Changing a nanobody against ThiS, round by round

The target is the archaeal thiamine biosynthesis protein ThiS: MRVLVGLVPERTEREVVLPDRATGLELLRVLGRAPDVHILTRGDTPVPLDTPLEDGERVRVISVVSGGLA

The starting nanobody, numbered sequentially along its chain: QVQLQESGGGLVQAGSSLRLACAATGSVFGIIFMGWYRQAPGKQRGMVAIIDSKGVTAYADSVKGRFTISRDNAKNTVYLQMNSLKPEDTATYYCHALRRGSPSDDLDYEHYWGQGTQVTVSS

Here is the predicted structure of the unmutated complex.
Amino acid sequence: MRVLVGLVPERTEREVVLPDRATGLELLRVLGRAPDVHILTRGDTPVPLDTPLEDGERVRVISVVSGGLA
Amino acid sequence: QVQLQESGGGLVQAGSSLRLACAATGSVFGIIFMGWYRQAPGKQRGMVAIIDSKGVTAYADSVKGRFTISRDNAKNTVYLQMNSLKPEDTATYYCHALRRGSPSDDLDYEHYWGQGTQVTVSS
């Protein structure tokens, strides 16, 4: 299956090919992104990382660590 | 500008419970997520739980079944109920809010952090 992934703060979009029934954990692994410091969203709704993704859907991966406190 | 105020941290024994609260004030209109992150000494800050304005939640695997995030939209406050605490839960817990910046730019996000509240779980 294929998903469209918006990367924040990078402000890029990528098409990522995944196995059928892949979850956000698999997506983050392919992207080389640690799950503890990224939020996966559909629009303004968080997606639990163990939730299966759907073919052709658009999601965002938001990095949280770059905006942290000093 | 959003200000976040945490409360509820402390020193407890393993197996105990604590409830954290985080009140958001200021420009709270446009907050899409609120949540809790934690950082132990020498480790990277990591997600514990997040909740959206509709009450949809996501948790780190290490806390599923033990921690519950909830929110009171009228008070712009989120809570983290932490049950069955373990020494490995010892960390500074930070409240986080994600706010949409520009309505016309769906990649424009603003991050806000509290000052942190210490949770220490002794064996």

All structures and outcomes here were computed rather than measured, with each change in binding reflecting how a structure prediction model scored that variant's interface.

The first round made the change A58V in the nanobody's CDR2, which was predicted to strengthen binding. Ala58 had reached only Pro48 of the target, whereas valine lay against Pro46, Val47 and Pro48, a nonpolar stretch of a target loop. In CDR3, the nanobody's Leu107 also gained a contact with target Gly6. The branched side chain probably covered surface that alanine's single methyl group had left open. This variant became the parent, the best design so far and the basis for the next change.

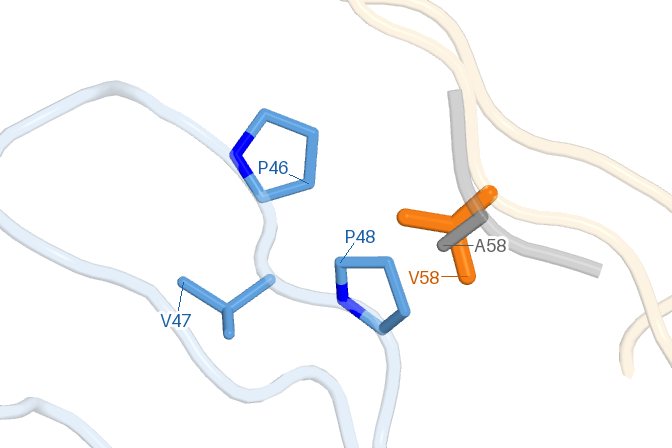
A58V beside target Pro46, Val47 and Pro48, with the old side chain in gray, the new one in orange and the target's residues in blue. Only one of the repeated predictions is pictured each time, with dashes for its possible hydrogen bonds; only those that persist from model to model count as bonds in the text.

D106P, in CDR3, left predicted binding about the same. Asp106 had formed salt bridges with the target's Arg58 and Arg60, along with a backbone hydrogen bond to Arg60, while proline only grazed Arg60. Elsewhere, the nanobody's Asp61 came close to the like-charged target Asp50, and its Phe33 lost touch with target Thr45. The salt bridges apparently contributed little, as can happen when water competes for charged groups. The parent was kept.

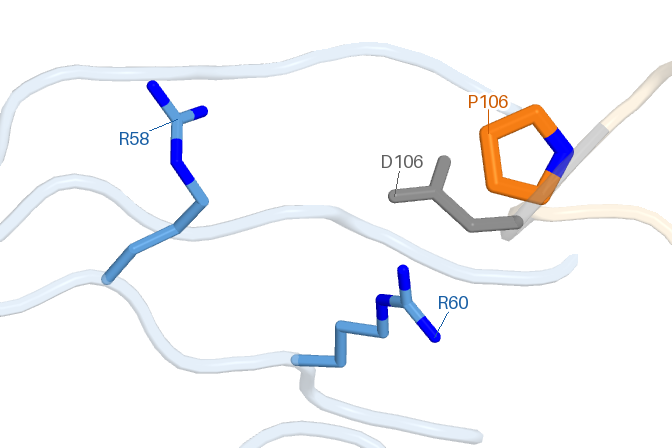
D106P shown with the target's Arg58 and Arg60.

Back in CDR2, D52W was computed to be unfavorable. Asp52 had rested against target Pro46. Tryptophan touched both Thr45 and Pro46 and formed a hydrogen bond to the backbone of target Asp44, and the nanobody's Leu107 gained a backbone hydrogen bond to target Arg11. However, the nanobody's Phe33 lost its contacts with target Asp44 and Thr45, and its Ile50 came away from Pro46. The large indole ring seems to have made its own contacts at its neighbors' expense, and the change was dropped.

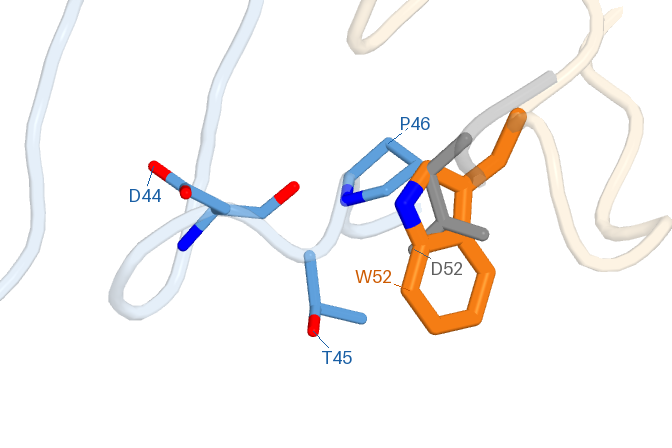
D52W next to Asp44, Thr45 and Pro46 of the target.

The next round tried H111N in CDR3, and this variant was predicted to bind better than the parent. Histidine had formed a hydrogen bond to the backbone of target Ser63. Asparagine preserved that bond and also settled against target Val64. Two more hydrogen bonds appeared, from the nanobody's Tyr109 to target Asp44 and from its Trp113 to the backbone of target Val64. A compact amide may have offered the same polar link while letting the surrounding residues seat more closely. Asn111 was carried forward.

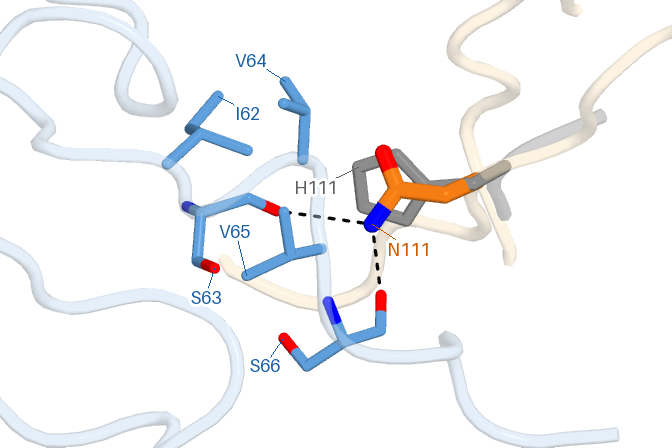
H111N alongside the target segment from Ile62 to Ser66.

F33I, in CDR1, was expected to enhance affinity by a large margin. Phe33 had spread across the target's Ile39, Thr41, Asp44, Thr45 and Pro46, while isoleucine touched just Ile39 and Pro46. The contacts given up were all with polar residues, and those retained were with nonpolar ones. One reading is that the aromatic ring had crowded the polar edge of the site, whereas isoleucine fitted its hydrophobic part. A side chain that touches more residues does not necessarily fit better. The Ile33 variant became the parent.

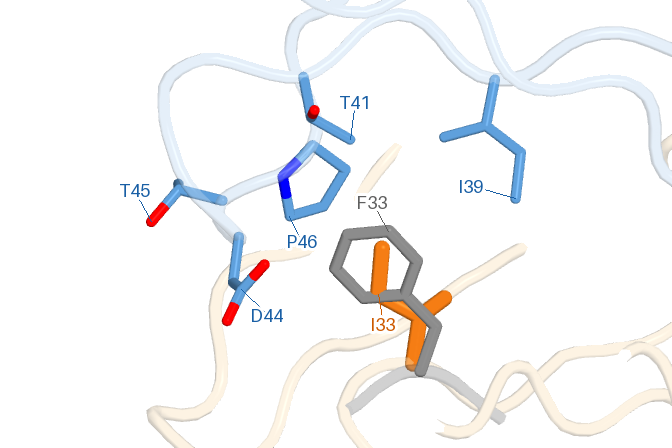
F33I among target Ile39, Thr41, Asp44, Thr45 and Pro46.

With D105S in CDR3, the score was essentially unchanged. Asp105 had formed a salt bridge with target Arg11, and the short, neutral serine made no lasting contact with the target. That charge pair appeared dispensable, perhaps because the nanobody's Asp108 could also pair with Arg11. With nothing gained, Asp105 stayed.

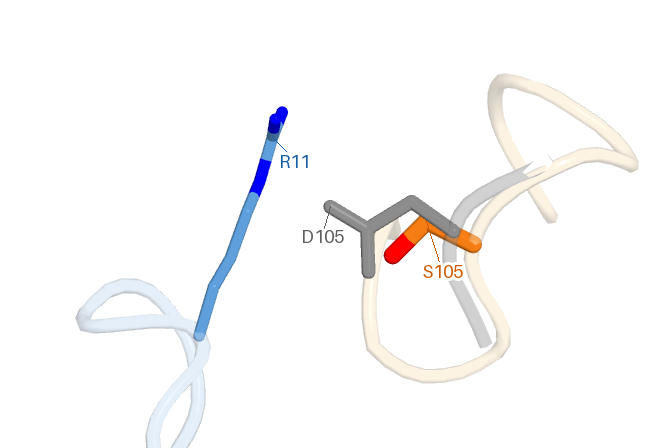
D105S and the target's Arg11.

Another CDR3 change, R100K, made no appreciable difference to predicted binding. Arg100 had formed a salt bridge with target Asp44 while sitting near the positive charge of target Arg60. Lysine maintained the bridge without that close approach of like charges. Either basic side chain seemed able to serve Asp44, and any repulsion relieved was probably minor. The parent retained Arg100.

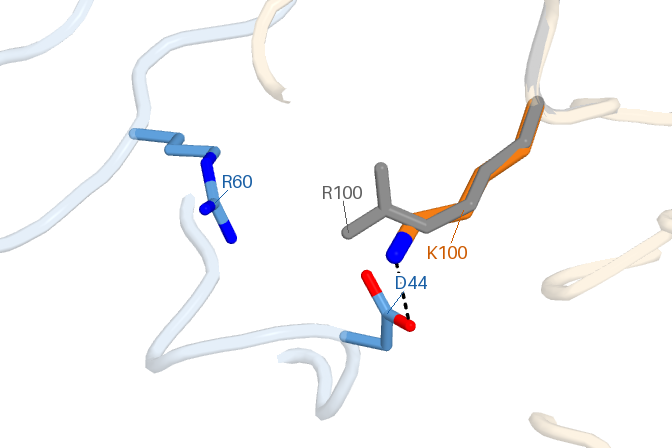
R100K with Asp44 and Arg60 of the target.

D108E, also in CDR3, was computed to be neutral. Asp108 had lain against target Arg11 and formed a salt bridge with it. Glutamate, with the same charge on a longer side chain, hardly reached the arginine. As at position 105, the model seemed indifferent to losing one pairing with Arg11, although neither round tested losing both together. The change was not adopted.

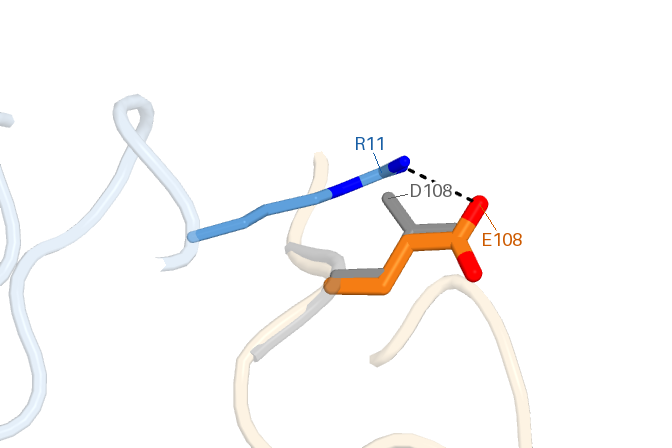
D108E near target Arg11.

In CDR2, V58I was neither superior nor inferior by the score. Isoleucine met the same target residues as valine, namely Pro46, Val47 and Pro48. The earlier step up from alanine had apparently supplied enough reach to cover this patch, leaving little for an extra carbon to do. Val58 remained in the parent.

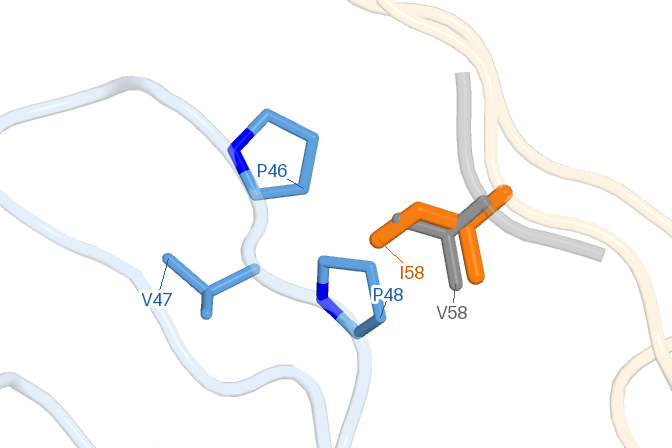
V58I beside the target's Pro46, Val47 and Pro48.

The CDR3 change N111I was predicted to weaken binding sharply. In the parent, Asn111 formed a hydrogen bond to the backbone of target Ser63 and touched target Val64 and Gly68. Isoleucine kept only the contact with Val64. Histidine and asparagine could both bond to the target backbone through their side chains, which a hydrocarbon cannot do, so the likely cost was a backbone polar group left without its partner. A neighboring valine was not enough to make this a site for a hydrophobic residue, and Asn111 was kept.

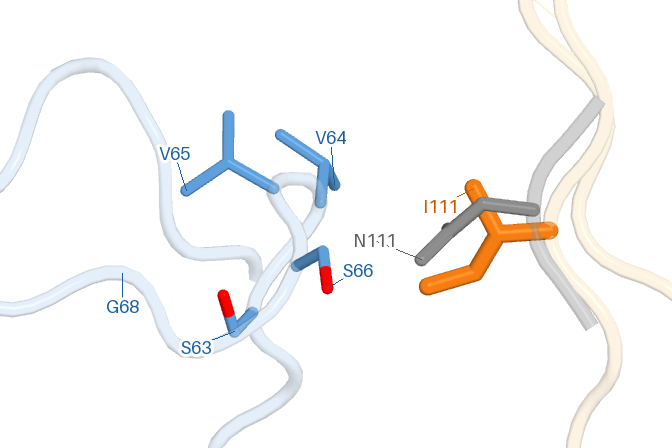
N111I with target Ser63, Val64, Val65, Ser66 and Gly68.

I32K, in CDR1, had little effect on expected affinity. Ile32 had leaned against target Asp44, and lysine kept that contact while adding a salt bridge. Meanwhile, the nanobody's Arg100 was no longer close to target Arg60, and its Tyr109 stopped resting against that arginine. The new charge pair may have added little because Asp44 already had a partner in Arg100, or its benefit may have been offset by the nearby rearrangement. The parent did not change.

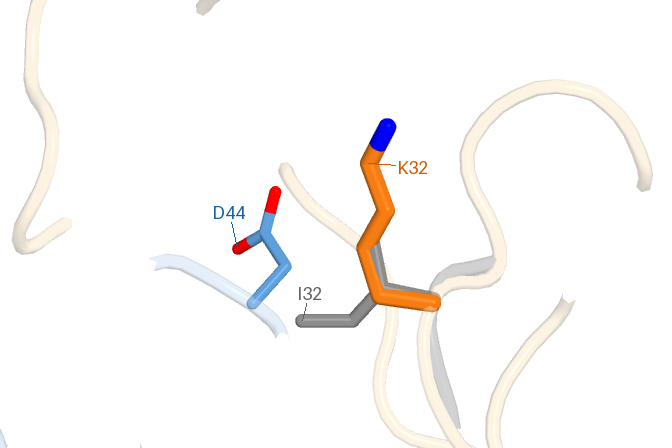
I32K next to the target's Asp44.

The following round combined I32V in CDR1 with D106P in CDR3, and the pair was superior to the parent by the score. Valine touched target Asp44, as isoleucine had. In this parent Asp106 already made only glancing contact with target Arg60, and proline did likewise. These contacts do not explain the gain. Proline can stiffen a loop, but D106P alone had been neutral in an earlier parent and I32V was never tested alone, so neither change can be given the credit. Both were carried forward.

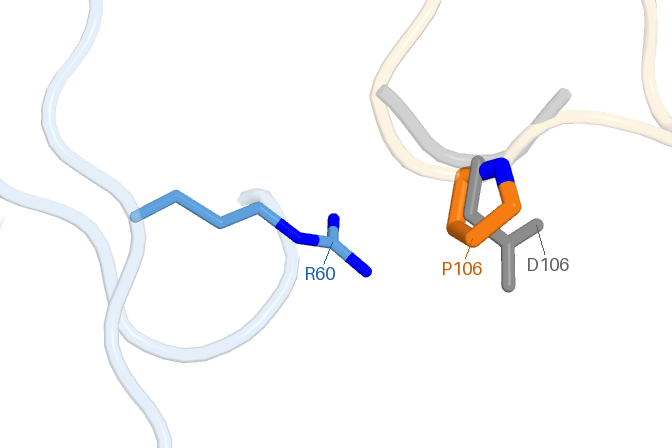
D106P, one of this round's two changes, shown with target Arg60.

L107N, in CDR3, was expected to reduce affinity. Leu107 had nestled among the target's Gly6, Val8, Arg11, Thr12 and Arg60. Asparagine stayed against Arg11 and formed a hydrogen bond with Arg60, but lost the rest. The nanobody's Asp105 picked up close contact with Arg11, and its Pro106 gained a backbone hydrogen bond to Arg60. These additions apparently could not replace leucine's broad nonpolar contact. Arginines have long hydrocarbon stems, so a site lined with them can still suit a hydrophobic residue. Leu107 was retained.

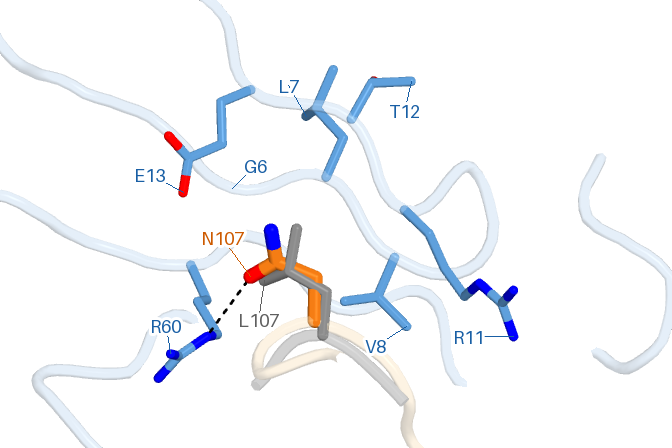
L107N among target residues including Gly6, Val8, Arg11, Thr12 and Arg60.

The variant with I50Y in CDR2 was predicted to bind worse. Tyrosine touched target Ile39 and Pro46, just as isoleucine had. The nanobody's framework residue Met47 gained a side-by-side contact with target Asp36, while its Val58 lost contact with target Val47. The larger ring reached no new partner and may have nudged the neighboring residues out of position. The parent kept Ile50.

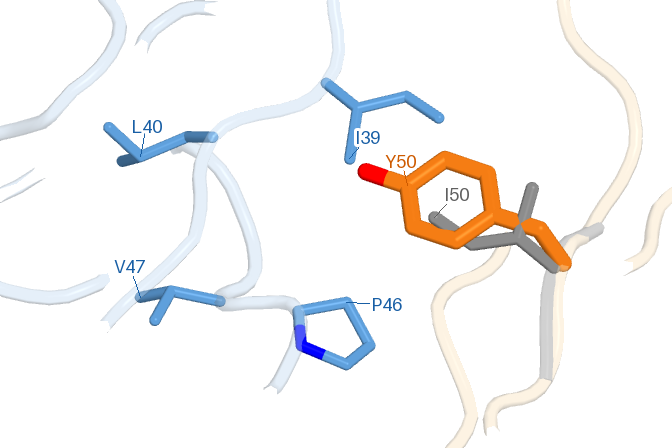
I50Y with the target's Ile39, Leu40, Pro46 and Val47.

I33Y, in CDR1, was computed to be strongly unfavorable. Isoleucine had sat against target Ile39 and Pro46. Tyrosine kept Pro46 but lost Ile39, extending instead to target Thr41 and Asp44 and forming a hydrogen bond to the Asp44 backbone. The nanobody's Val32 lost its contact with Asp44, and its Tyr109 no longer rested against target Arg60. Both aromatic residues seen at position 33 thus scored far below isoleucine, which suggests that a ring was too bulky here even when it brought a hydrogen bond. Ile33 stayed.

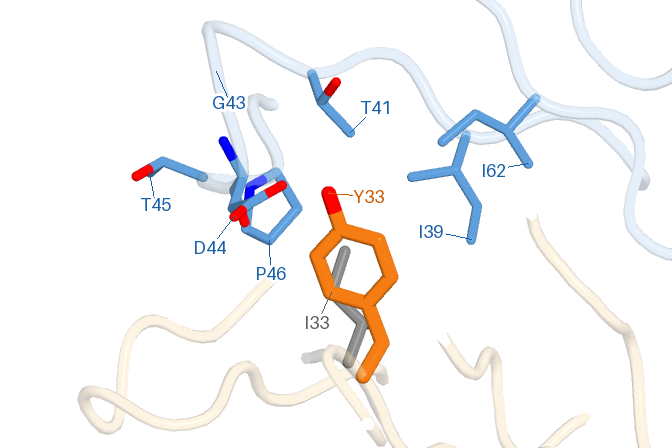
I33Y surrounded by target residues including Ile39, Thr41, Asp44 and Pro46.

Predicted binding held roughly steady with V56L in CDR2. Val56 had touched target Thr45 and Pro46, whereas leucine touched only Pro46, and the nanobody's Val58 slipped away from target Val47. The position seemed to tolerate either aliphatic side chain, perhaps because both preserved the contact with Pro46. The change was set aside.

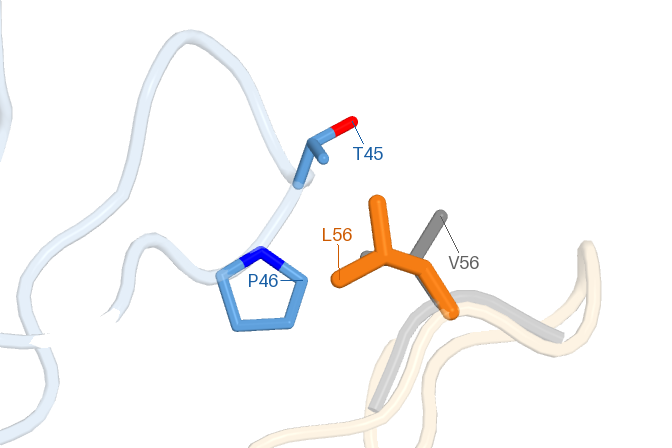
V56L beside Thr45 and Pro46 of the target.

In CDR3, Y109W was inferior to the parent by the score. Tyr109 had lain against the target's Val8, Arg60 and Ile62 while forming hydrogen bonds with Asp44 and Arg60. Tryptophan still met Val8 and Ile62 and touched Asp44, but it lost both hydrogen bonds and the contact with Arg60. Tyrosine probably suited this mixed site because its ring covered the nonpolar residues while its hydroxyl, able to both donate and accept hydrogen bonds, served the charged ones. Tyr109 was kept.

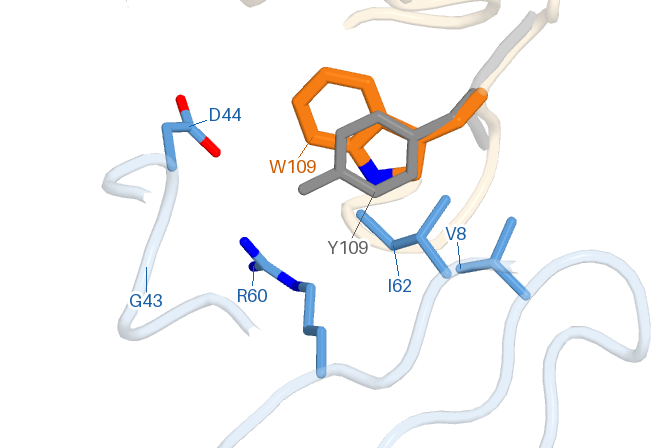
Y109W with target Val8, Gly43, Asp44, Arg60 and Ile62.

The best design overall carried I32V, F33I, A58V, D106P and H111N. It was predicted to bind far better than the starting nanobody, and its interface was modelled with confidence.

Its sequence was: QVQLQESGGGLVQAGSSLRLACAATGSVFGIVIMGWYRQAPGKQRGMVAIIDSKGVTVYADSVKGRFTISRDNAKNTVYLQMNSLKPEDTATYYCHALRRGSPSDPLDYENYWGQGTQVTVSS

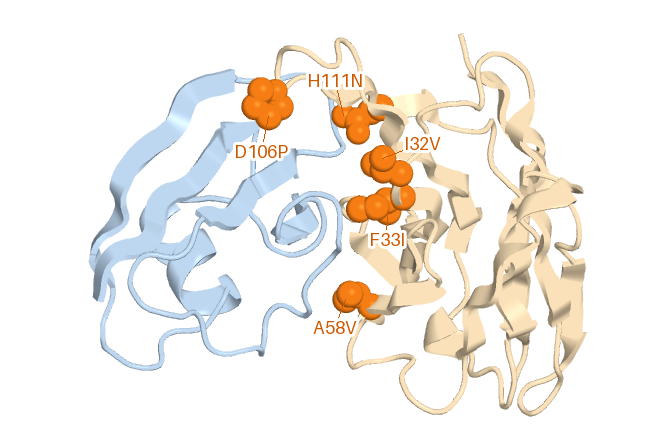
The final complex, with the target in pale blue, the nanobody in pale orange and the side chains that differ from the start as orange spheres.

The predictions favored medium-sized aliphatic side chains against the target's Ile39 and its Pro46 to Pro48 stretch: isoleucine at nanobody positions 33 and 50, valine or isoleucine at 58, and valine or leucine at 56. Aromatic rings at 33, 50 and 52 scored worse and appeared best avoided, even where they added contacts.

In CDR3, the predictions favored leucine at 107 for the surface around target Val8, Arg11 and Arg60, and tyrosine at 109 to combine nonpolar contact with hydrogen bonds to target Asp44 and Arg60. At 111 they favored asparagine, a small polar residue able to bond to the backbone of target Ser63. The nanobody's Tyr37, His96, Leu98 and Trp113 also lay against target Ile62 or Val64, but were never varied. Adding or removing individual salt bridges made little computed difference. What the predictions favored for this target was closely fitted nonpolar contact and well-placed hydrogen bonds, with no polar substitute at 107, no bulkier ring at 109 and no purely hydrophobic side chain at 111.